# Reshaping a minibinder against a Leifsonia nuclear transport factor 2 family protein

The target was a nuclear transport factor 2 family protein from Leifsonia, or possibly one domain of it.

Target sequence: MPPGSLAHALEKTARGLAAMGAGDPAQFIACWERSDDVTLFGAFGTVERGYDDVRATLEWVATRFSAGTLVADHEIVHEGADLAYTVSTERGVLCVDGAPATEITIRVSHVYRLREGVWRLVHRHGDHPPVAPARR

Starting binder: MVWDEIRRRLEELERKNPEKSRRVMELFNKIRRKEGNFTRKEAEELIEEVKRVAGADFEFPYAIVF

In silico complex, binder last:
């Protein structure tokens, strides 16, 4: 896989997500562009801007995960000239805060940008699928 | 959905300890009023406060901030 291809970046993302589920954030963090305009929208509604805040959040999340993995199923992979996006479902079984292993599902959009011959993550938006509209 | 899972876990907590359930619900209501305009630091503070109030009796949904 050529190191400058989108396919290479998706392969690195897959390894990074797998490691996140085991509590190791380094590979997923390495997928991100080191710029001030990257963003992470977390599934609870958190917003992080800039590489330093995205990295710190992923490090914190990883401290809470253990004994598992995450795998992405891509529904859409769209490659443009210098921007690409994926639409996917991430699934896994893992422990959170030392609790018994549980299944998780996240709907995810990723955006990648091509700079200096390399595709890197610039945006992640995750959410949980809605089940019912009822609220208290 | 995150709110459905939170409600289910609060119902379990209510059966065990109504006072803890009330206090945890108040904490979640503060975050709900922000309507998705909060940071990881605020989410971290919420998780720490819920752990202080309920300990092992309430477990956060694992994907709450990721």
């Amino acid at each position: 896989m050529p190191p400058g291809s989108l396919a290479h970046a998706l392969e690195k993302t897959a390894r990074g997500l797998a490691a996140m589920g085991a509590g190791d954030p380094a590979q997923f963090i390495a997928c991100w562009e080191r710029s001030d305009d990257v963003t992470l929208f977390g599934a609870f509604g958190t917003v992080e801007r800039g590489y330093d805040d995205v990295r710190a959040t992923l490090e914190w999340v990883a401290t809470r995960f253990s004994a598992g993995t995450l795998v992405a199923d891509h529904e859409i992979v769209h490659e443009g000239a210098d921007l690409a996006y994926t639409v996917s479902t991430e699934r896994g079984v893992l422990c959170v805060d030392g609790a018994p292993a549980t299944e998780i599902t996240i709907r995810v959009s990723h955006v990648y940008r091509l700079r200096e011959g390399v595709w890197r993550l610039v945006h992640r938006h995750g959410d949980h699928p809605p089940v019912a509209p009822a609220r208290r | 959905m995150v709110w459905d899972e939170i409600r289910r876990r609060l119902e379990e907590l209510e059966r065990k300890n109504p006072e803890k359930s009330r206090r945890v619900m108040e904490l979640f209501n503060k975050i709900r009023r922000k309507e998705g305009n909060f940071t990881r630091k605020e989410a971290e503070e919420l998780i720490e406060e819920v752990k202080r109030v309920a300990g092992a009796d309430f477990e956060f949904p694992y994907a709450i901030v990721f």

The starting design was a 66-residue minibinder with three helices and a C-terminal tail, and it had no well-defined seat on the target. All structures and binding outcomes here were computed, not measured. Each candidate was made from, and compared with, the best design so far, called the reference. Mutations always refer to the binder.

## Candidate 1

Met1Trp, Val2Ser and Phe66Asn brought a predicted loss in complex formation. They altered both ends of the chain, swapping the terminal aromatic ring for a small amide. Neither design could be placed reliably, so no contact explained the loss.

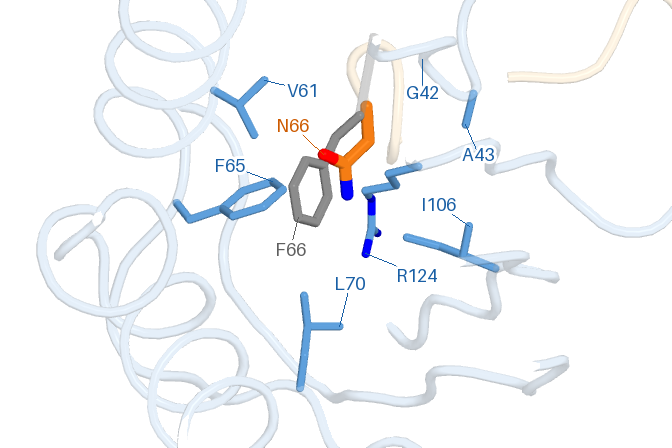
Phe66Asn near target Val61, Phe65, Leu70 and Arg124, with the old side chain gray, the new one orange and target residues blue. In every panel, a dashed line is a polar contact in that particular model; the text counts only contacts that most of the models share.

## Candidate 2

The binder received Arg7Gln and Phe38Leu, and modelled binding was essentially unchanged. The first helix lost a charge and a loop lost a ring, but the pose stayed uncertain. Neither mutation was kept.

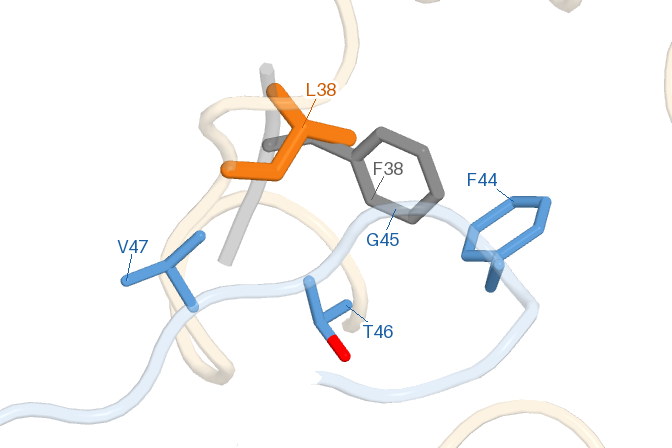
Phe38Leu beside target Phe44, Gly45, Thr46 and Val47.

## Candidate 3

With Arg7Tyr, Phe28Leu and Ala43Gln, predicted binding dropped. Each helix carried a mutation, and without a trustworthy pose the drop could not be traced to any of them.

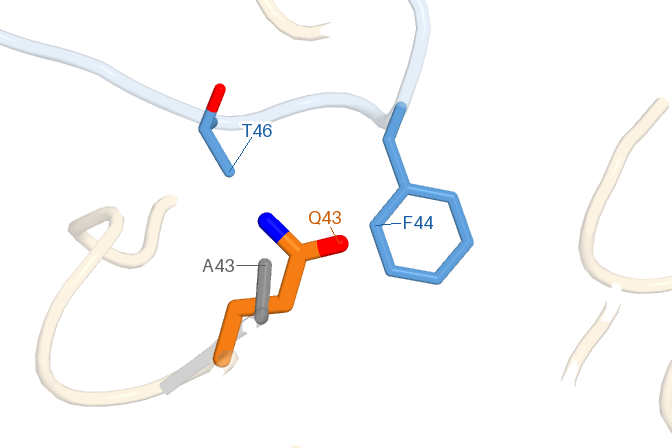
Ala43Gln with target Phe44 and Thr46.

## Candidate 4

By the model's reckoning, the Met1Ile and Glu44Leu variant bound more weakly than the reference. Replacing an acid with a hydrophobic side chain in the third helix left the placement unresolved, and the cause of the decline was unclear.

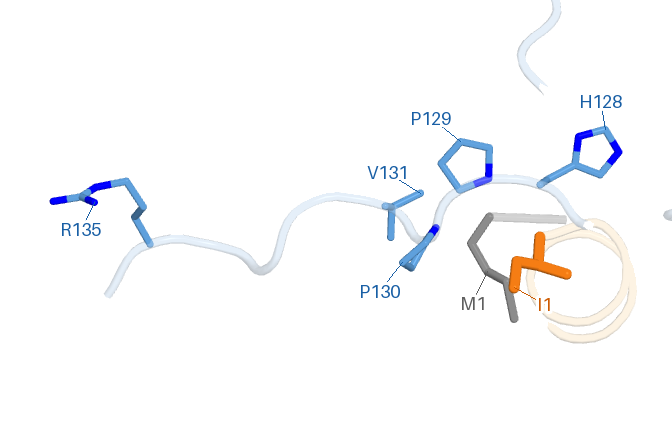
Met1Ile near target His128, Pro129, Pro130 and Val131.

## Candidate 5

The computed affinity of the Arg40Gln and Glu59Trp variant came out behind the reference. Charges were removed from the third helix and the tail, again with no dependable interface to interpret. The starting design remained the reference.

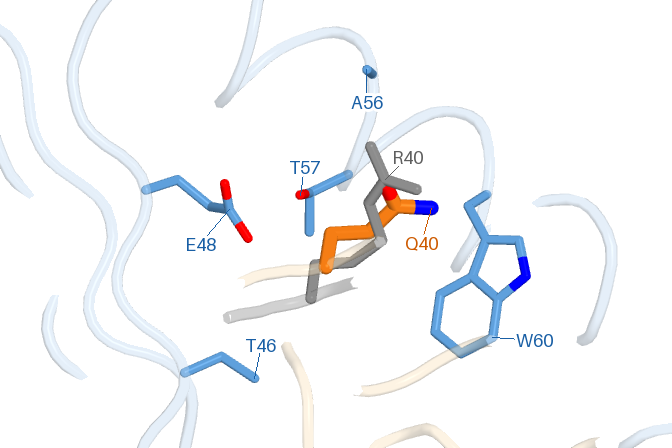
Arg40Gln with target Thr46, Glu48, Thr57 and Trp60.

## Candidate 6

Arg40Gly and Ala56Ser produced a predicted gain in complex formation. The binder now took a definite pose, with the backbone of its Gly40 hydrogen bonding to target Glu48, while Ser56 made no lasting contact. Binder Ala43 and Glu44 lay against target Trp60, and binder Phe38, Phe60 and Val65 against target Phe44.

Since glutamine at position 40 had brought no such pose, removing the side chain altogether may have let the helix approach, although neither substitution was tested alone. Both mutations were carried forward.

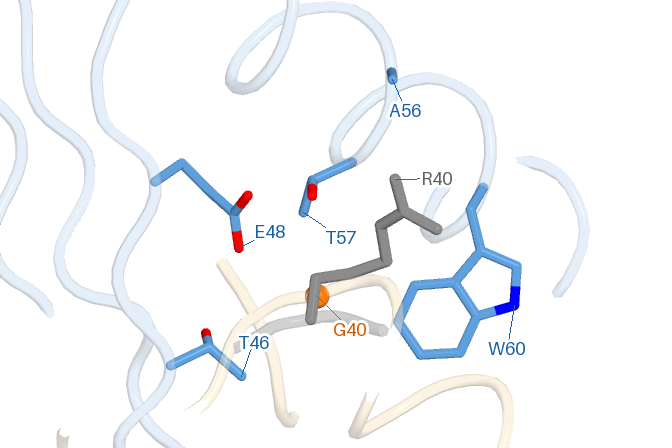
Arg40Gly with target Thr46, Glu48, Thr57 and Trp60.

## Candidate 7

Glu44Arg, Ala63Phe and Val65Pro were introduced, and expected binding stayed about level. Binder Arg44 still leaned on target Trp60. Binder Phe63 reached target Phe44 and made a backbone hydrogen bond to target Arg64, whereas alanine had only grazed the surface.

However, Pro65, which has no amide hydrogen, lacked valine's backbone bond to target Thr46, and binder Ile6 and Phe38 came away from target Phe44. Gains and losses may have cancelled, and the reference stood.

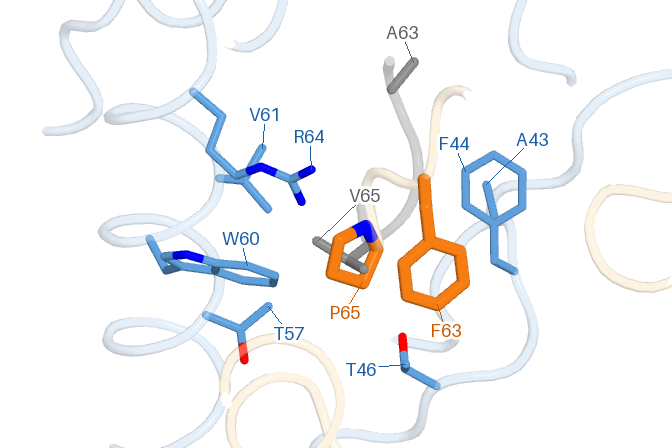
Val65Pro and Ala63Phe among target Phe44, Thr46, Trp60 and Arg64.

## Candidate 8

Given Pro61Ser and Tyr62Val, modelled binding fell. Neither original residue had held a steady contact. Both replacements brushed target Val96, and Val62 also brushed target Arg64. These faint additions did not explain the decline, which may have reflected a change in the tail's preferred shape.

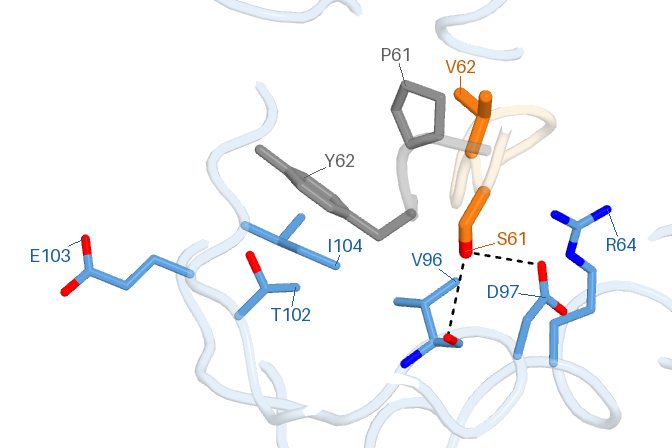
Tyr62Val and Pro61Ser near target Arg64, Val96 and Asp97.

## Candidate 9

The model rated the Met1His, Asp4Glu and Glu44Ser variant a weaker binder than the reference. Binder Met1 had rested on target Pro130 and binder Glu44 on target Trp60, but now the whole pose became uncertain. Serine may have been too short to cover the indole, though its effect was not isolated.

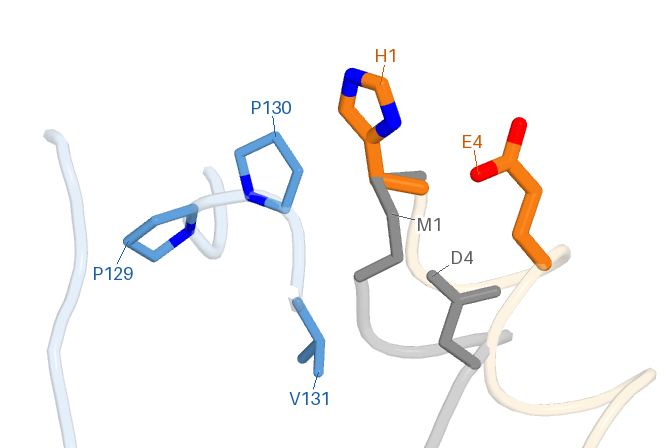
Met1His and Asp4Glu beside target Pro129, Pro130 and Val131.

## Candidate 10

With Asp4Glu, Glu44Ile and Phe60Leu, predicted affinity trailed the reference. Binder Ile44 kept the contact with target Trp60 and position 4 stayed off the interface, but Leu60 lost the ring's packing against target Phe44. Binder Val65 also lost its hydrogen bond to target Thr46, and binder Lys51 came near the like charge of target Arg64. Any of these could have outweighed the packing gained elsewhere.

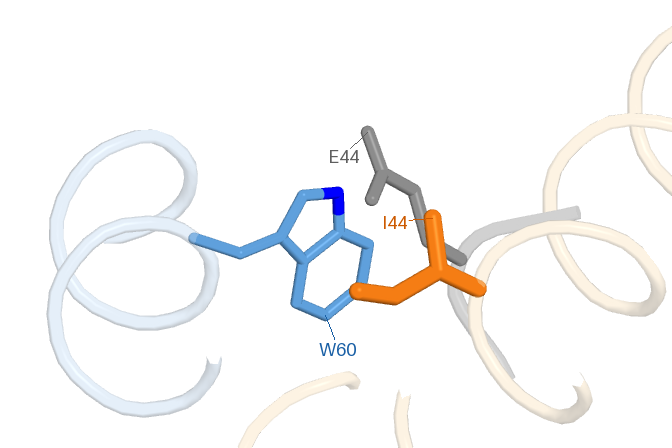
Glu44Ile with target Trp60.

## Candidate 11

For Asp4Asn, Glu59Lys and Phe60Val, the computed consequence was poorer complex formation. Positions 4 and 59 had no stable contact before or after, while Val60 failed to reach target Phe44. As in candidate 10, this suggested that the current reference relied on that aromatic contact, though the charge changes could also have mattered.

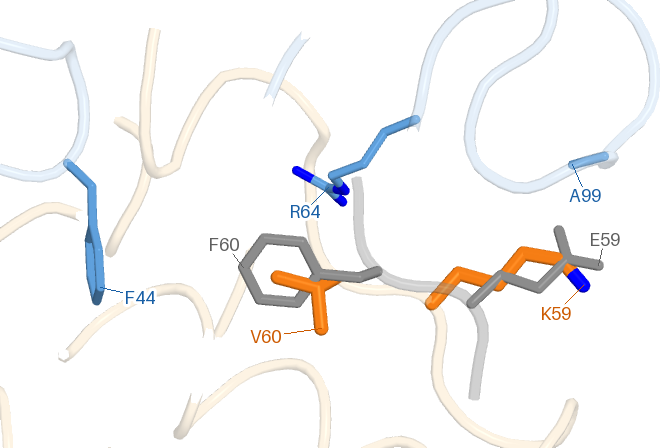
Phe60Val and Glu59Lys with target Phe44, Arg64 and Ala99.

## Candidate 12

The binder was given Ala43Gly, Ile64Pro and Val65Ala, and predicted binding declined steeply. No reliable pose remained. Binder Ala43 had touched target Trp60, Ile64 had skimmed the surface, and Val65 had nestled among target Phe44, Trp60 and Val61. Trimming hydrophobic side chains, loosening a helix with glycine and constraining the tail with proline were all plausible causes. Candidate 6 remained the reference.

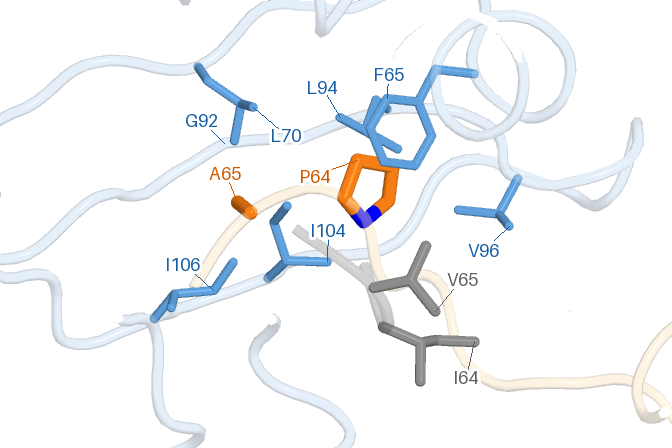
Val65Ala and Ile64Pro, overlaid on the reference pose, near target Phe65, Leu70, Val96 and Ile104.

## Candidate 13

With Glu59Asp, Pro61Ser and Ala63Phe, expected binding rose sharply. Binder Ser61 settled against target Val96, and Phe63 packed against target Phe44 while its backbone bonded to target Arg64. Asp59 made no persistent contact. Binder Phe60 gained its own backbone bond to target Arg64, although binder Phe66 lost one to target Arg124.

Pro61Ser and Ala63Phe had each appeared earlier without a net gain, so the benefit seemed to depend on the accompanying residues. All three mutations entered the reference.

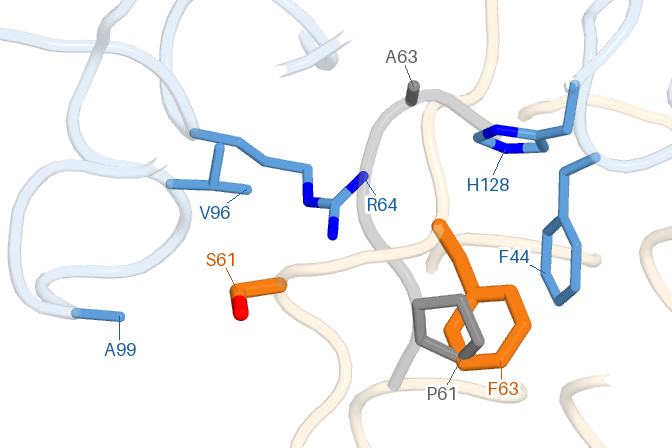
Ala63Phe and Pro61Ser near target Phe44, Arg64 and Val96, with the earlier binder overlaid on this candidate's pose.

## Candidate 14

The Glu5Leu and Lys51Leu variant was modelled as a far weaker binder than the reference. Glancing contacts gave way to closer packing, with Leu5 on target His128 and Leu51 on target Asp97, and the tail's hydrogen bonds rearranged. Putting hydrocarbon beside a carboxylate in place of a positive charge was probably unfavorable, but the contacts did not clearly account for so large a loss.

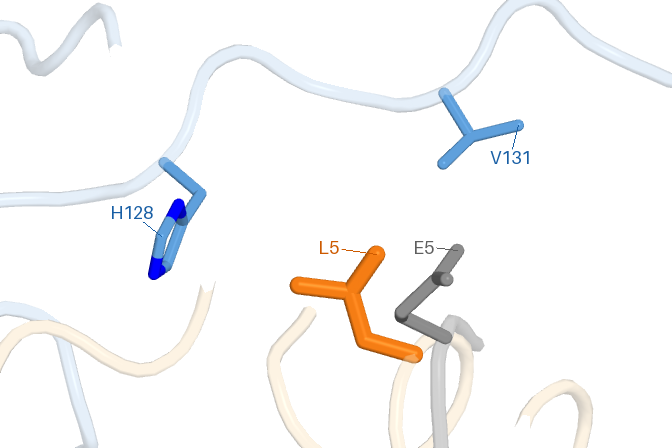
Glu5Leu with target His128 and Val131.

## Candidate 15

The predicted affinity of the Gly36Tyr, Phe38Arg and Phe66Glu variant fell far behind, and its placement became uncertain. Binder Phe38 had covered target Phe44 and Thr46 and paired backbones with target Val47, which binder Gly36 just touched. Binder Phe66 had filled a largely hydrophobic pocket including target Leu17, Met20, Phe28, Leu58 and Leu70. Burying glutamate there would likely be costly, though the other two mutations could have contributed.

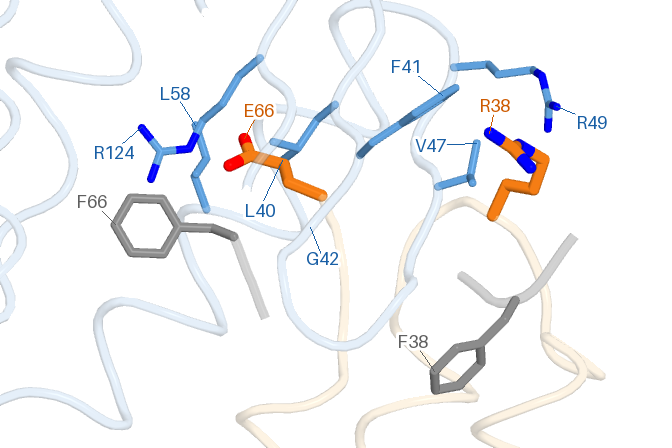
Phe66Glu and Phe38Arg, overlaid on the reference pose, near target Leu40, Val47, Leu58 and Arg124.

## Candidate 16

Phe28His, Phe63Trp and Val65Ile led to a large computed loss in complex formation. Binder Trp63 preserved phenylalanine's contacts, but Ile65 lost target Phe44, Val61 and the hydrogen bond to target Thr46. Binder positions 28, 43 and 46 also parted from target Phe44. Bulkier tail residues may have pried apart the cluster around that ring. Candidate 13 stayed the reference.

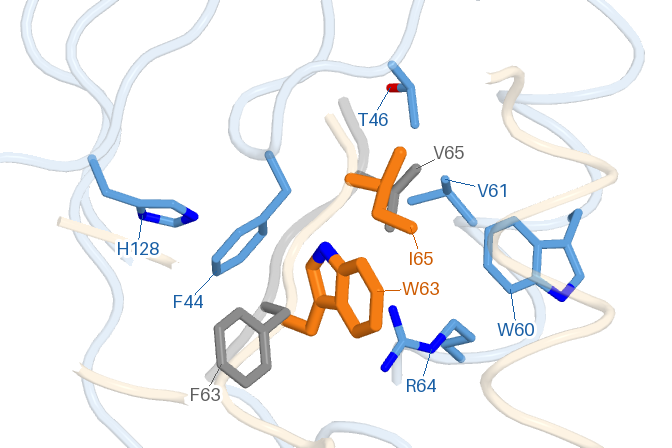
Val65Ile and Phe63Trp among target Phe44, Thr46, Trp60 and Val61.

## Candidate 17

Glu44Arg, Phe60Thr and Val65Pro were made together, and predicted binding improved. Binder Arg44 stayed on target Trp60. Pro65 gave up target Phe44 and the hydrogen bond to target Thr46, but fitted against target Thr46, Thr57, Trp60 and Val61. Thr60 kept the backbone bond to target Arg64 while leaving target Phe44, which binder Ile47 now reached.

Unlike in candidates 10 and 11, binder Phe63 was there to cover target Phe44, perhaps making the ring at position 60 dispensable. All three mutations were kept, with none individually shown to be responsible.

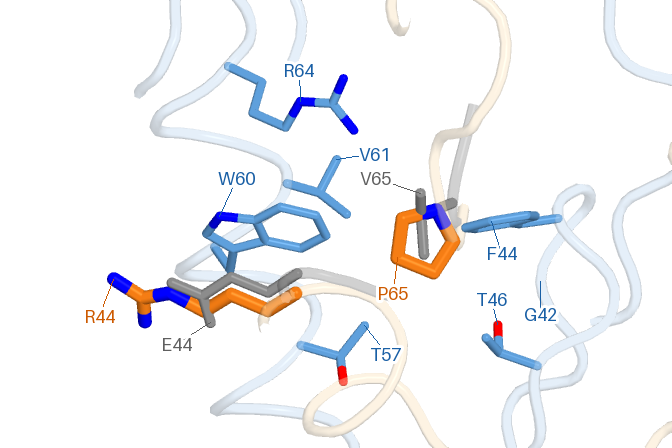
Val65Pro and Glu44Arg with target Thr46, Thr57, Trp60 and Val61.

## The final design and what the target wants

Candidate 17 was the best overall, with a confidently modelled interface and far better predicted binding than the start. It carried Arg40Gly, Glu44Arg, Ala56Ser, Glu59Asp, Phe60Thr, Pro61Ser, Ala63Phe and Val65Pro.

Final binder: MVWDEIRRRLEELERKNPEKSRRVMELFNKIRRKEGNFTGKEARELIEEVKRVAGSDFDTSYFIPF

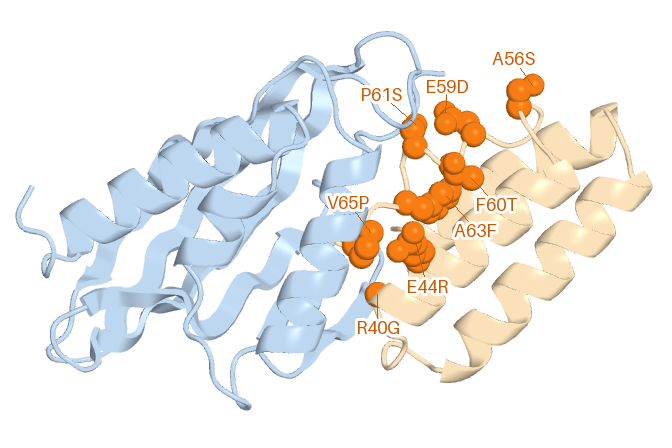
The final complex, with the target pale blue, the binder pale orange and side chains that differ from the start as orange spheres.

The predictions favored a tail ending in Phe66, seated in the target's hydrophobic pocket with its backbone bonded to target Arg124. They also favored a nonpolar collar around target Phe44, supplied by binder Val2, Phe28, Phe38, Ala43, Leu46, Ile47 and Phe63. Target Trp60 was suited by compact valine or proline at binder position 65 and the long stem of glutamate or arginine at binder position 44.

Backbone hydrogen bonds appeared to set the register: binder Phe38 to target Val47, binder Gly40 to target Glu48, binder Ile64 to target Phe44, and binder Thr60 and Phe63 to target Arg64. Small Ser61 fitted against target Val96, and binder Lys51 formed a salt bridge with target Asp97 despite lying near target Arg64.

Because mutations always came in groups, the warnings were inferences. The predictions argued against a polar residue at binder position 66, leucine at 51, extra bulk at 63 and 65, proline at 64 paired with alanine at 65, and removing the ring at 60 without another to cover target Phe44.